# Pairing a minibinder with the edge of a DUF1653 sheet

The binder covers an edge strand of a bacterial DUF1653 domain-containing protein, along with the aromatic, aliphatic and charged side chains around it. Structures and changes in binding are all computational predictions, and none has been checked by experiment.

Target: MKVKKGIYKHFKGHTYKVIGIGRHSESLEEFVVYINTEDENDIWLRPEKMFLENVTKDGETFPRFQFIKED

Starting binder, 91 residues: QLNLRFLGVEKKPYVLDASGPDADRLVFRIRRNDDGTVTLSAIRDDDDNRVPPDPDVVASATVPADEFAGATLTLRFRDGDVVRVRIRARR

Here is the predicted structure of the unmutated complex.
Amino acid sequence: MKVKKGIYKHFKGHTYKVIGIGRHSESLEEFVVYINTEDENDIWLRPEKMFLENVTKDGETFPRFQFIKED
Amino acid sequence: QLNLRFLGVEKKPYVLDASGPDADRLVFRIRRNDDGTVTLSAIRDDDDNRVPPDPDVVASATVPADEFAGATLTLRFRDGDVVRVRIRARR
């Protein structure tokens, strides 16, 4: 798993906790499973490649999710 | 420790039809609502916009939270692939 569990900051400022990896049952593609640290009812699954991407906005490039710490 | 409650029933899988452009870049959201329901969403959003109304939500379904004892989230991509995600929240 390239994405380690822990606390990440999304480029829009929200904080998320990566809790694990889901797997596409047929293609075996992996999805990062993460939750909003301020609202445990808000659960996300994002393709791992997309989770690890850089984002370009207004001519600037930065990581979509920045690792902060292990939880 | 984080405990995830998975609210679907394996006997009747949910199918969230998220056909469309860029299906391999869809993000999925599971939201437990205060009214005892769960909303499952497929979102096409490279910029991570998630405020309603969100034009990037390509498919959504709201289901009763207590109708399912365990869940397989079935996601359909444009080419007909189906993802079944089992999030185990019960012990």
């Amino acid at each position: 798993m390239k994405v380690k569990k822990g606390i990440y900051k999304h480029f829009k400022g929200h904080t998320y906790k990566v809790i694990g990896i889901g797997r596409h049952s047929e293609s075996l593609e992996e999805f990062v499973v993460y939750i909003n640290t301020e609202d445990e009812n808000d659960i996300w699954l994002r393709p791992e490649k997309m989770f690890l991407e850089n984002v370009t906005k207004d001519g600037e490039t930065f990581p979509r999710f920045q690792f902060i710490k292990e939880d | 420790q984080l405990n995830l409650r998975f609210l679907g029933v394996e006997k009747k899988p949910y199918v969230l039809d998220a056909s469309g452009p860029d299906a391999d870049r869809l993000v999925f959201r599971i939201r437990r609502n205060d009214d005892g329901t769960v909303t499952l969403s497929a979102i096409r959003d490279d910029d991570d916009n998630r405020v309603p109304p969100d034009p990037d939500v390509v498919a959504s379904a709201t289901v009763p939270a207590d109708e399912f004892a365990g869940a397989t989230l079935t996601l359909r991509f444009r080419d007909g692939d189906v993802v079944r995600v089992r999030i185990r929240a019960r012990r």

At the start, the binder's third strand pairs with the target edge: binder Phe28, Ile30 and Arg32 form backbone hydrogen bonds with target Leu45, Ile43 and Asn41, respectively. Each round edits the best design so far, called the template.

## Round 1

V27Y/I30T/V85Y makes no appreciable difference in the calculation. Binder Tyr27 lies against target Trp44, Arg46 and Met50, as valine did. Thr30 trades packing on target Leu45 for a hydrogen bond to the Ile43 backbone, while binder position 85 leaves Leu45 for His24 and Phe31. Gains and losses may cancel in the shifted pose, and the template stays.

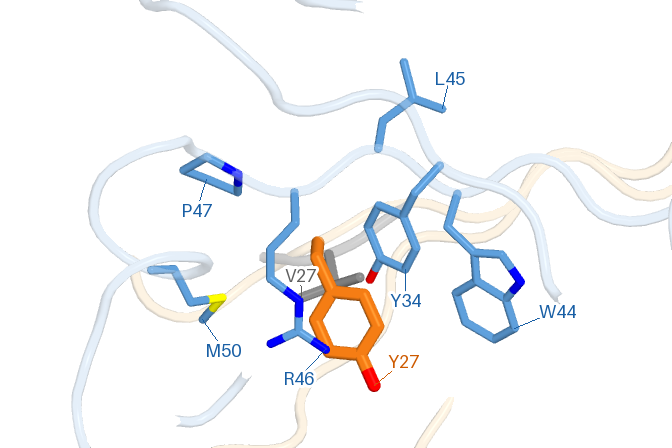
V27Y beside target Trp44, Arg46 and Met50, with the old side chain gray, the new one orange and target residues blue. The close-ups each come from a single predicted structure, whose polar contacts are dashed; only those that persist from model to model count as bonds in the text.

## Round 2

D17T/R25E/P52N is favored by the calculation and becomes the template. Binder Arg25 packed on target Met50 and paired with Glu53, but sat near the like-charged Arg64. Glu25 only grazes Pro47 and Met50, and positions 17 and 52 make no lasting contact. The binder resettles, with its Arg29 packing on target Asp42 and its Asp48 on Lys12. Relief of repulsion may contribute, although no edit is tested alone.

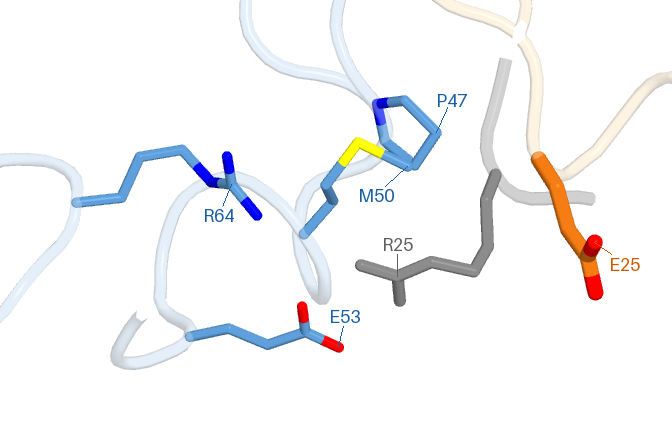
R25E with target Pro47, Met50, Glu53 and Arg64.

## Round 3

With L7I/L16I/N49T, the calculation is essentially unmoved. Binder Asn49 hydrogen-bonded to target Tyr16, Tyr34 and Arg46, whereas threonine retains only the packing on Trp44. Neither new isoleucine holds a contact. The polar network seems dispensable, but the template is unchanged.

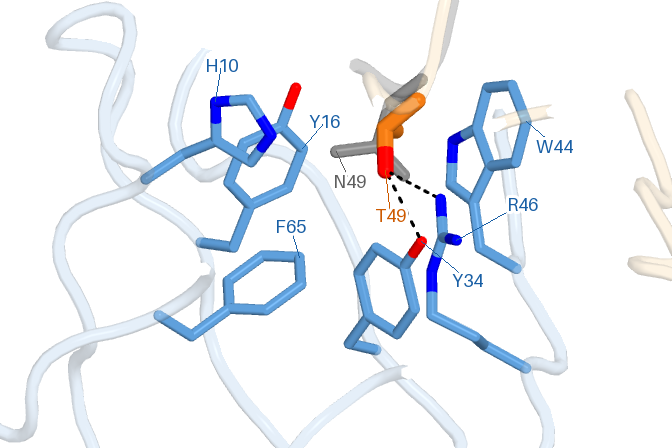
N49T among target Tyr16, Tyr34, Trp44 and Arg46.

## Round 4

The calculation disfavors Q1R/L16S/R29E. Binder Arg29 rested on target Asp42 and Trp44; glutamate keeps the tryptophan contact but puts one carboxylate near another. Binder Arg1 likewise approaches target Lys5, while Ser16 has no steady partner. Either repulsion could be costly.

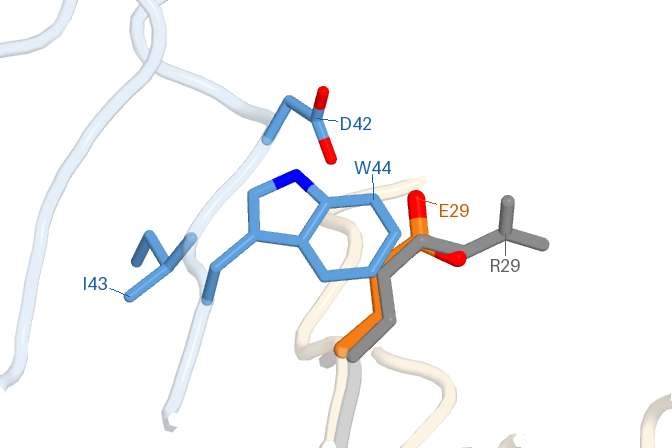
R29E next to target Asp42 and Trp44.

## Round 5

F28I/R29Y/R31Y is strongly disfavored, and the calculation finds no reliable placement for the binder. In the template, binder Phe28 packs on target Leu45, Arg29 lies against Asp42, and Arg31 forms salt bridges with Asp39 and Asp42. Removing both positive charges from this acidic patch is a plausible cause, though the lost phenyl ring may matter too.

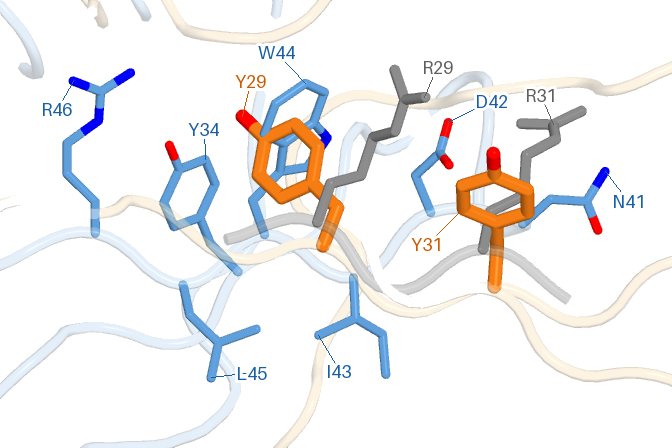
R29Y and R31Y laid onto the template's pose near target Asn41, Asp42 and Trp44.

## Round 6

R29F/I30D/D47Q is also heavily disfavored. No trustworthy pose emerges, so only the old contacts can guide us. The edits remove the binder's Arg29 charge beside target Asp42, put an acid where Ile30 met the hydrophobic Leu45, and neutralize Asp47, which paired with target Arg64. Any of these could unsettle the interface.

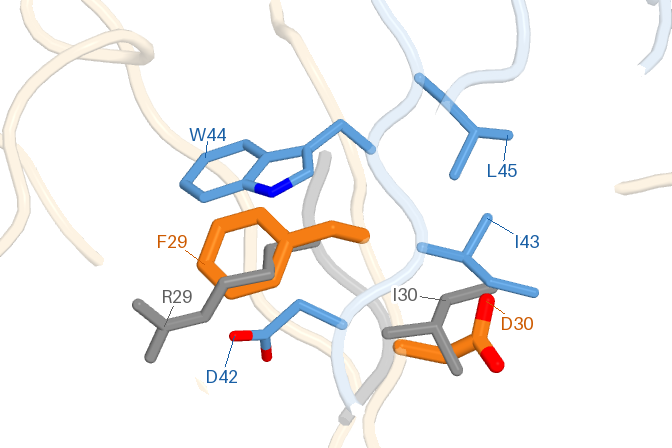
R29F and I30D overlaid on the template's pose, with target Asp42, Ile43, Trp44 and Leu45.

## Round 7

L16Y/F28Y/I30W is disfavored by the calculation. Both edited residues in the binder's third strand keep their backbone bonds. Trp30 still packs on target Leu45, while Tyr28 moves from Leu45 to Phe31 and binder Tyr16 makes no lasting contact. Binder Arg29 loses its packing on Asp42, but these modest changes offer no clear explanation.

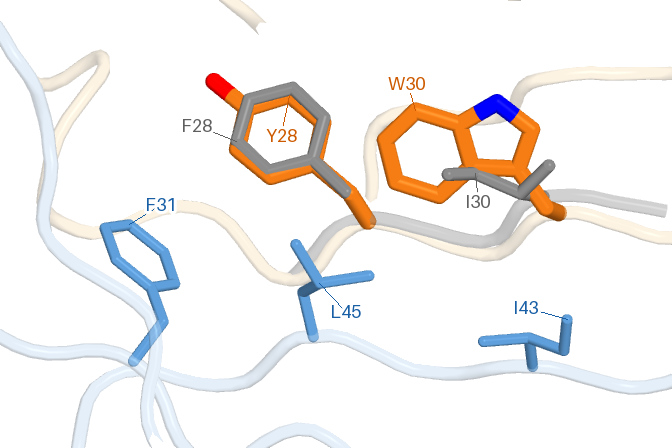
F28Y and I30W against target Phe31, Ile43 and Leu45.

## Round 8

For L16A/D24W/L26V, the calculation again prefers the template. Replacing binder Asp24 removes a like-charge approach to target Glu29, yet the tryptophan hardly engages anything. Val26 is as marginal as the leucine was, and Ala16 has no partner. The pose moves and binder Arg29 and Arg31 both lose contacts with target Asp42, which may outweigh the relief.

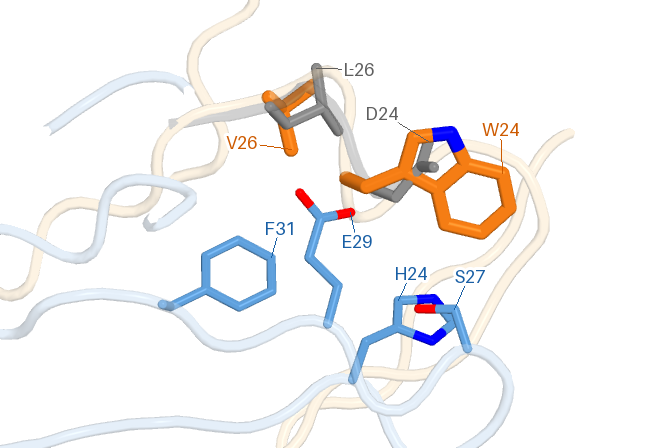
D24W and L26V near target His24, Ser27, Glu29 and Phe31.

## Round 9

E25D/I30L/V51D comes out disfavored. Binder Leu30 preserves the strand pairing but packs on target Ile43 instead of Leu45. Asp25 merely brushes target Met50, and position 51 exchanges faint contacts with Asp42 and Trp44 for one with His14. Binder Asn49 also leaves target Tyr16, so the cost cannot be assigned to one site.

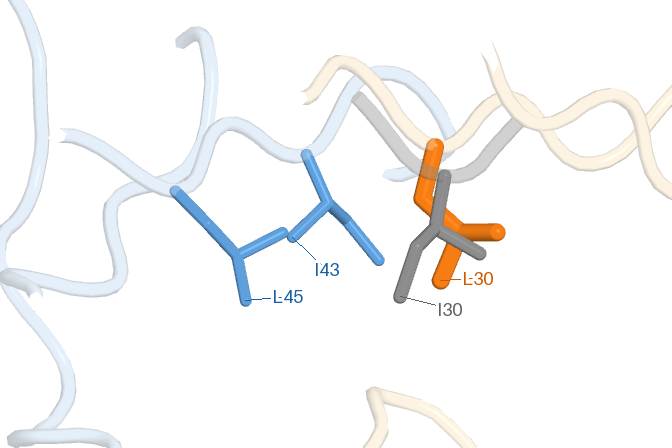
I30L with target Ile43 and Leu45.

## Round 10

The calculation strongly disfavors L7Y/T17G/I30V. Binder Val30, a carbon smaller than isoleucine, keeps its backbone bond but no longer packs on target Leu45. Tyr7 loses leucine's light touch on Ile43, and the pose shifts. Since Thr30 also gave up Leu45 without a net penalty, I suspect a contribution from Gly17, which has no steady target contact but could loosen the binder's second strand.

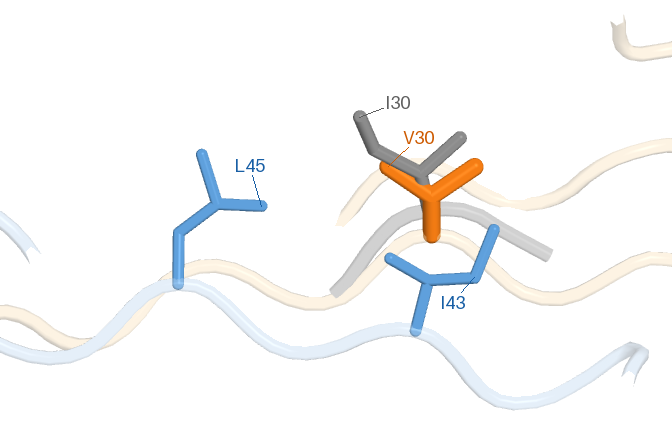
I30V beside target Ile43 and Leu45.

## Round 11

L7N/A18D/V27I is disfavored. Binder Ile27 adds target Met50 to valine's contacts with Trp44 and Arg46, but the pose changes and binder Arg31 loses its salt bridge to Asp42. Asn7 and Asp18 hold no target contacts; these polar residues may suit the binder's own strands poorly.

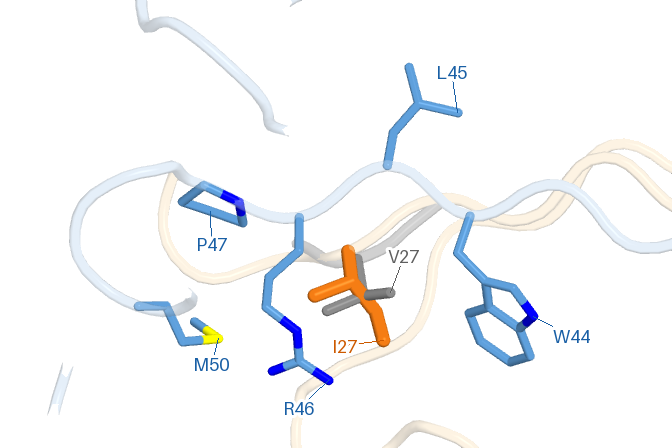
V27I against target Trp44, Arg46 and Met50.

## Round 12

The calculation goes against A18E/L26V/R29K. Binder Lys29 preserves arginine's charge and its packing on target Asp42 and Trp44, Val26 skims Pro47, and Glu18 has no partner. The edited sites explain little, although in the altered pose binder Asp48 leaves target Lys12 and Asn49 loses its bond to Tyr34.

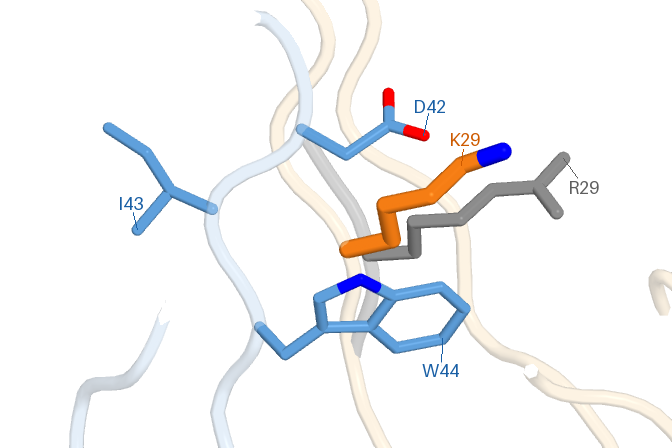
R29K alongside target Asp42 and Trp44.

## Round 13

Q1Y/D46R/N49L is disfavored by the calculation. Binder Asp46 formed a salt bridge with target Arg46. Its replacement reaches Met50 and Glu53 but comes close to Arg64, much as binder Arg25 once did. Leu49 gives up asparagine's hydrogen bonds and scarcely meets target Trp44, while Tyr1 grazes Gly22 and Arg23. Repulsion and poorer packing are both candidates.

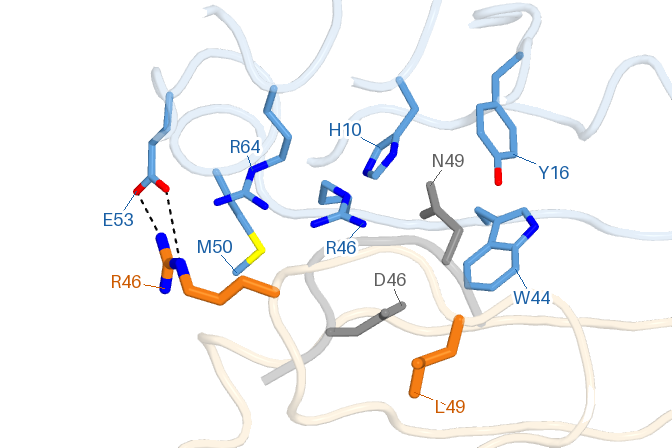
D46R and N49L among target Trp44, Arg46, Met50, Glu53 and Arg64.

## Round 14

A18G/L26I/R29K is disfavored by a wide margin. Binder Lys29 again retains the contacts with target Asp42 and Trp44, and Ile26 only brushes Pro47. The pose shifts, and binder Asn49 loses its bonds to target Tyr16 and Tyr34. Round 12 carried the same lysine at a smaller cost, so Gly18, flexible and set within the binder's second strand, may add to the penalty.

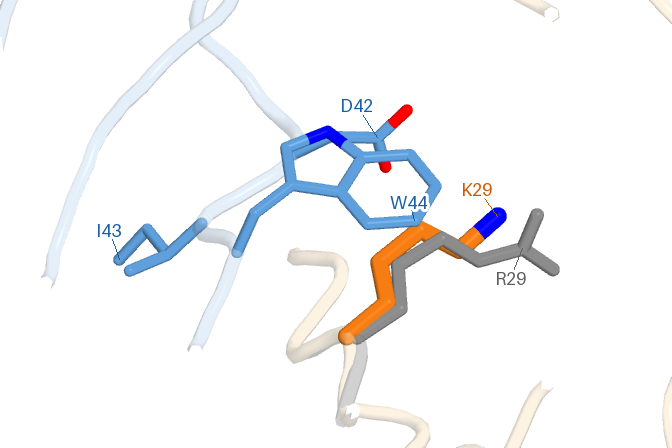
R29K with target Asp42, Ile43 and Trp44.

## Round 15

D24F/I30L/R32Y is disfavored as well. Binder Phe24 packs on target Ser27 where aspartate sat near Glu29, and Leu30 again swaps Leu45 for Ile43. Tyr32 keeps its backbone bond and adds packing on Asn41 and Ile43. However, binder Arg29 and Arg31 lose contacts with target Asp42 as the pose moves, echoing round 8.

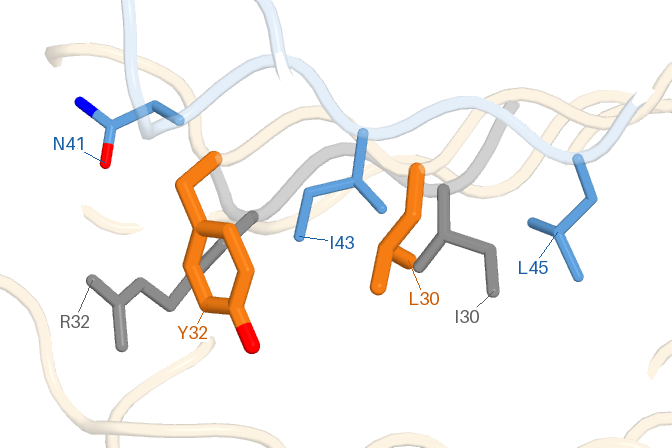
I30L and R32Y near target Asn41, Ile43 and Leu45.

## Round 16

K11G/N49P/V57R is strongly favored by the calculation and becomes the template. Binder Pro49 abandons asparagine's hydrogen bonds but keeps the packing on target Trp44; Gly11 and Arg57, like their predecessors, make no steady contact. Binder Ile30 loses its packing on Leu45, while Arg5 gains backbone pairing with target Arg23, Phe6 packs on Val33, and Phe28 regains Phe31. Proline may stiffen its loop and glycine may let the first strand settle, but their contributions cannot be separated.

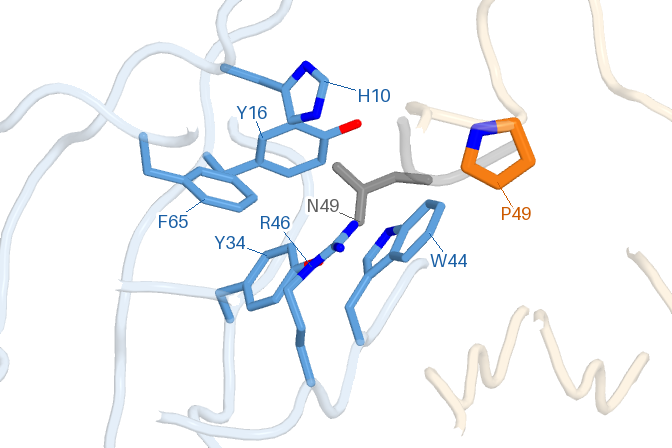
N49P with target Tyr16, Tyr34, Trp44 and Arg46.

## What this target wants

The best design combines D17T/R25E/P52N with K11G/N49P/V57R. It is strongly favored over the start, and its interface is predicted with confidence.

Final binder: QLNLRFLGVEGKPYVLTASGPDADELVFRIRRNDDGTVTLSAIRDDDDPRVNPDPDRVASATVPADEFAGATLTLRFRDGDVVRVRIRARR

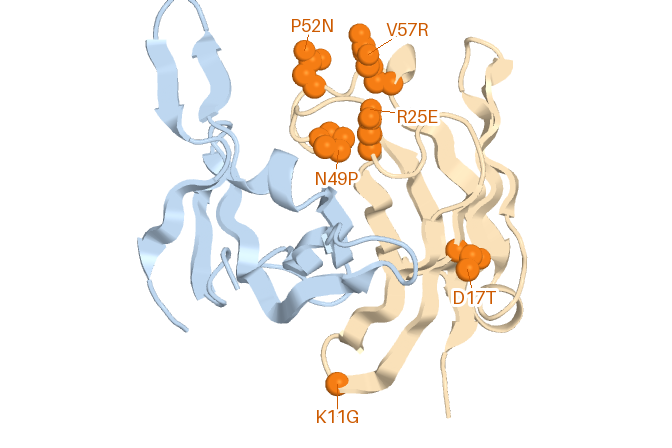
The final complex, with the target pale blue, the binder pale orange and side chains that differ from the start as orange spheres.

The predictions favor backbone pairing along two stretches of the target: binder residues 28, 30 and 32 with Leu45, Ile43 and Asn41, and binder Asn3 and Arg5 with Ser25 and Arg23. Between them, hydrophobic binder side chains, Leu2, Leu4, Phe6 and Phe28, cover target Phe31, Val33 and Leu45. No variant that replaces binder Ile30 improves on its template.

Target Asp42 appears best served by arginines at binder positions 29 and 31. Trp44 takes packing from binder Val27, Arg29, Ile43, Pro49 and Arg50, so position 49 seems to need a compact side chain more than hydrogen bonds. In the same loop, binder Asp47 pairs with target Lys12, while Asp48 and Arg50 hydrogen-bond to Tyr16.

With the caveat that edits always come in groups, the predictions argue against acidic or aromatic replacements for the arginines facing target Asp42, positive charge near target Arg64, bulky aromatics at binder position 24, and glycine at binder positions 17 and 18.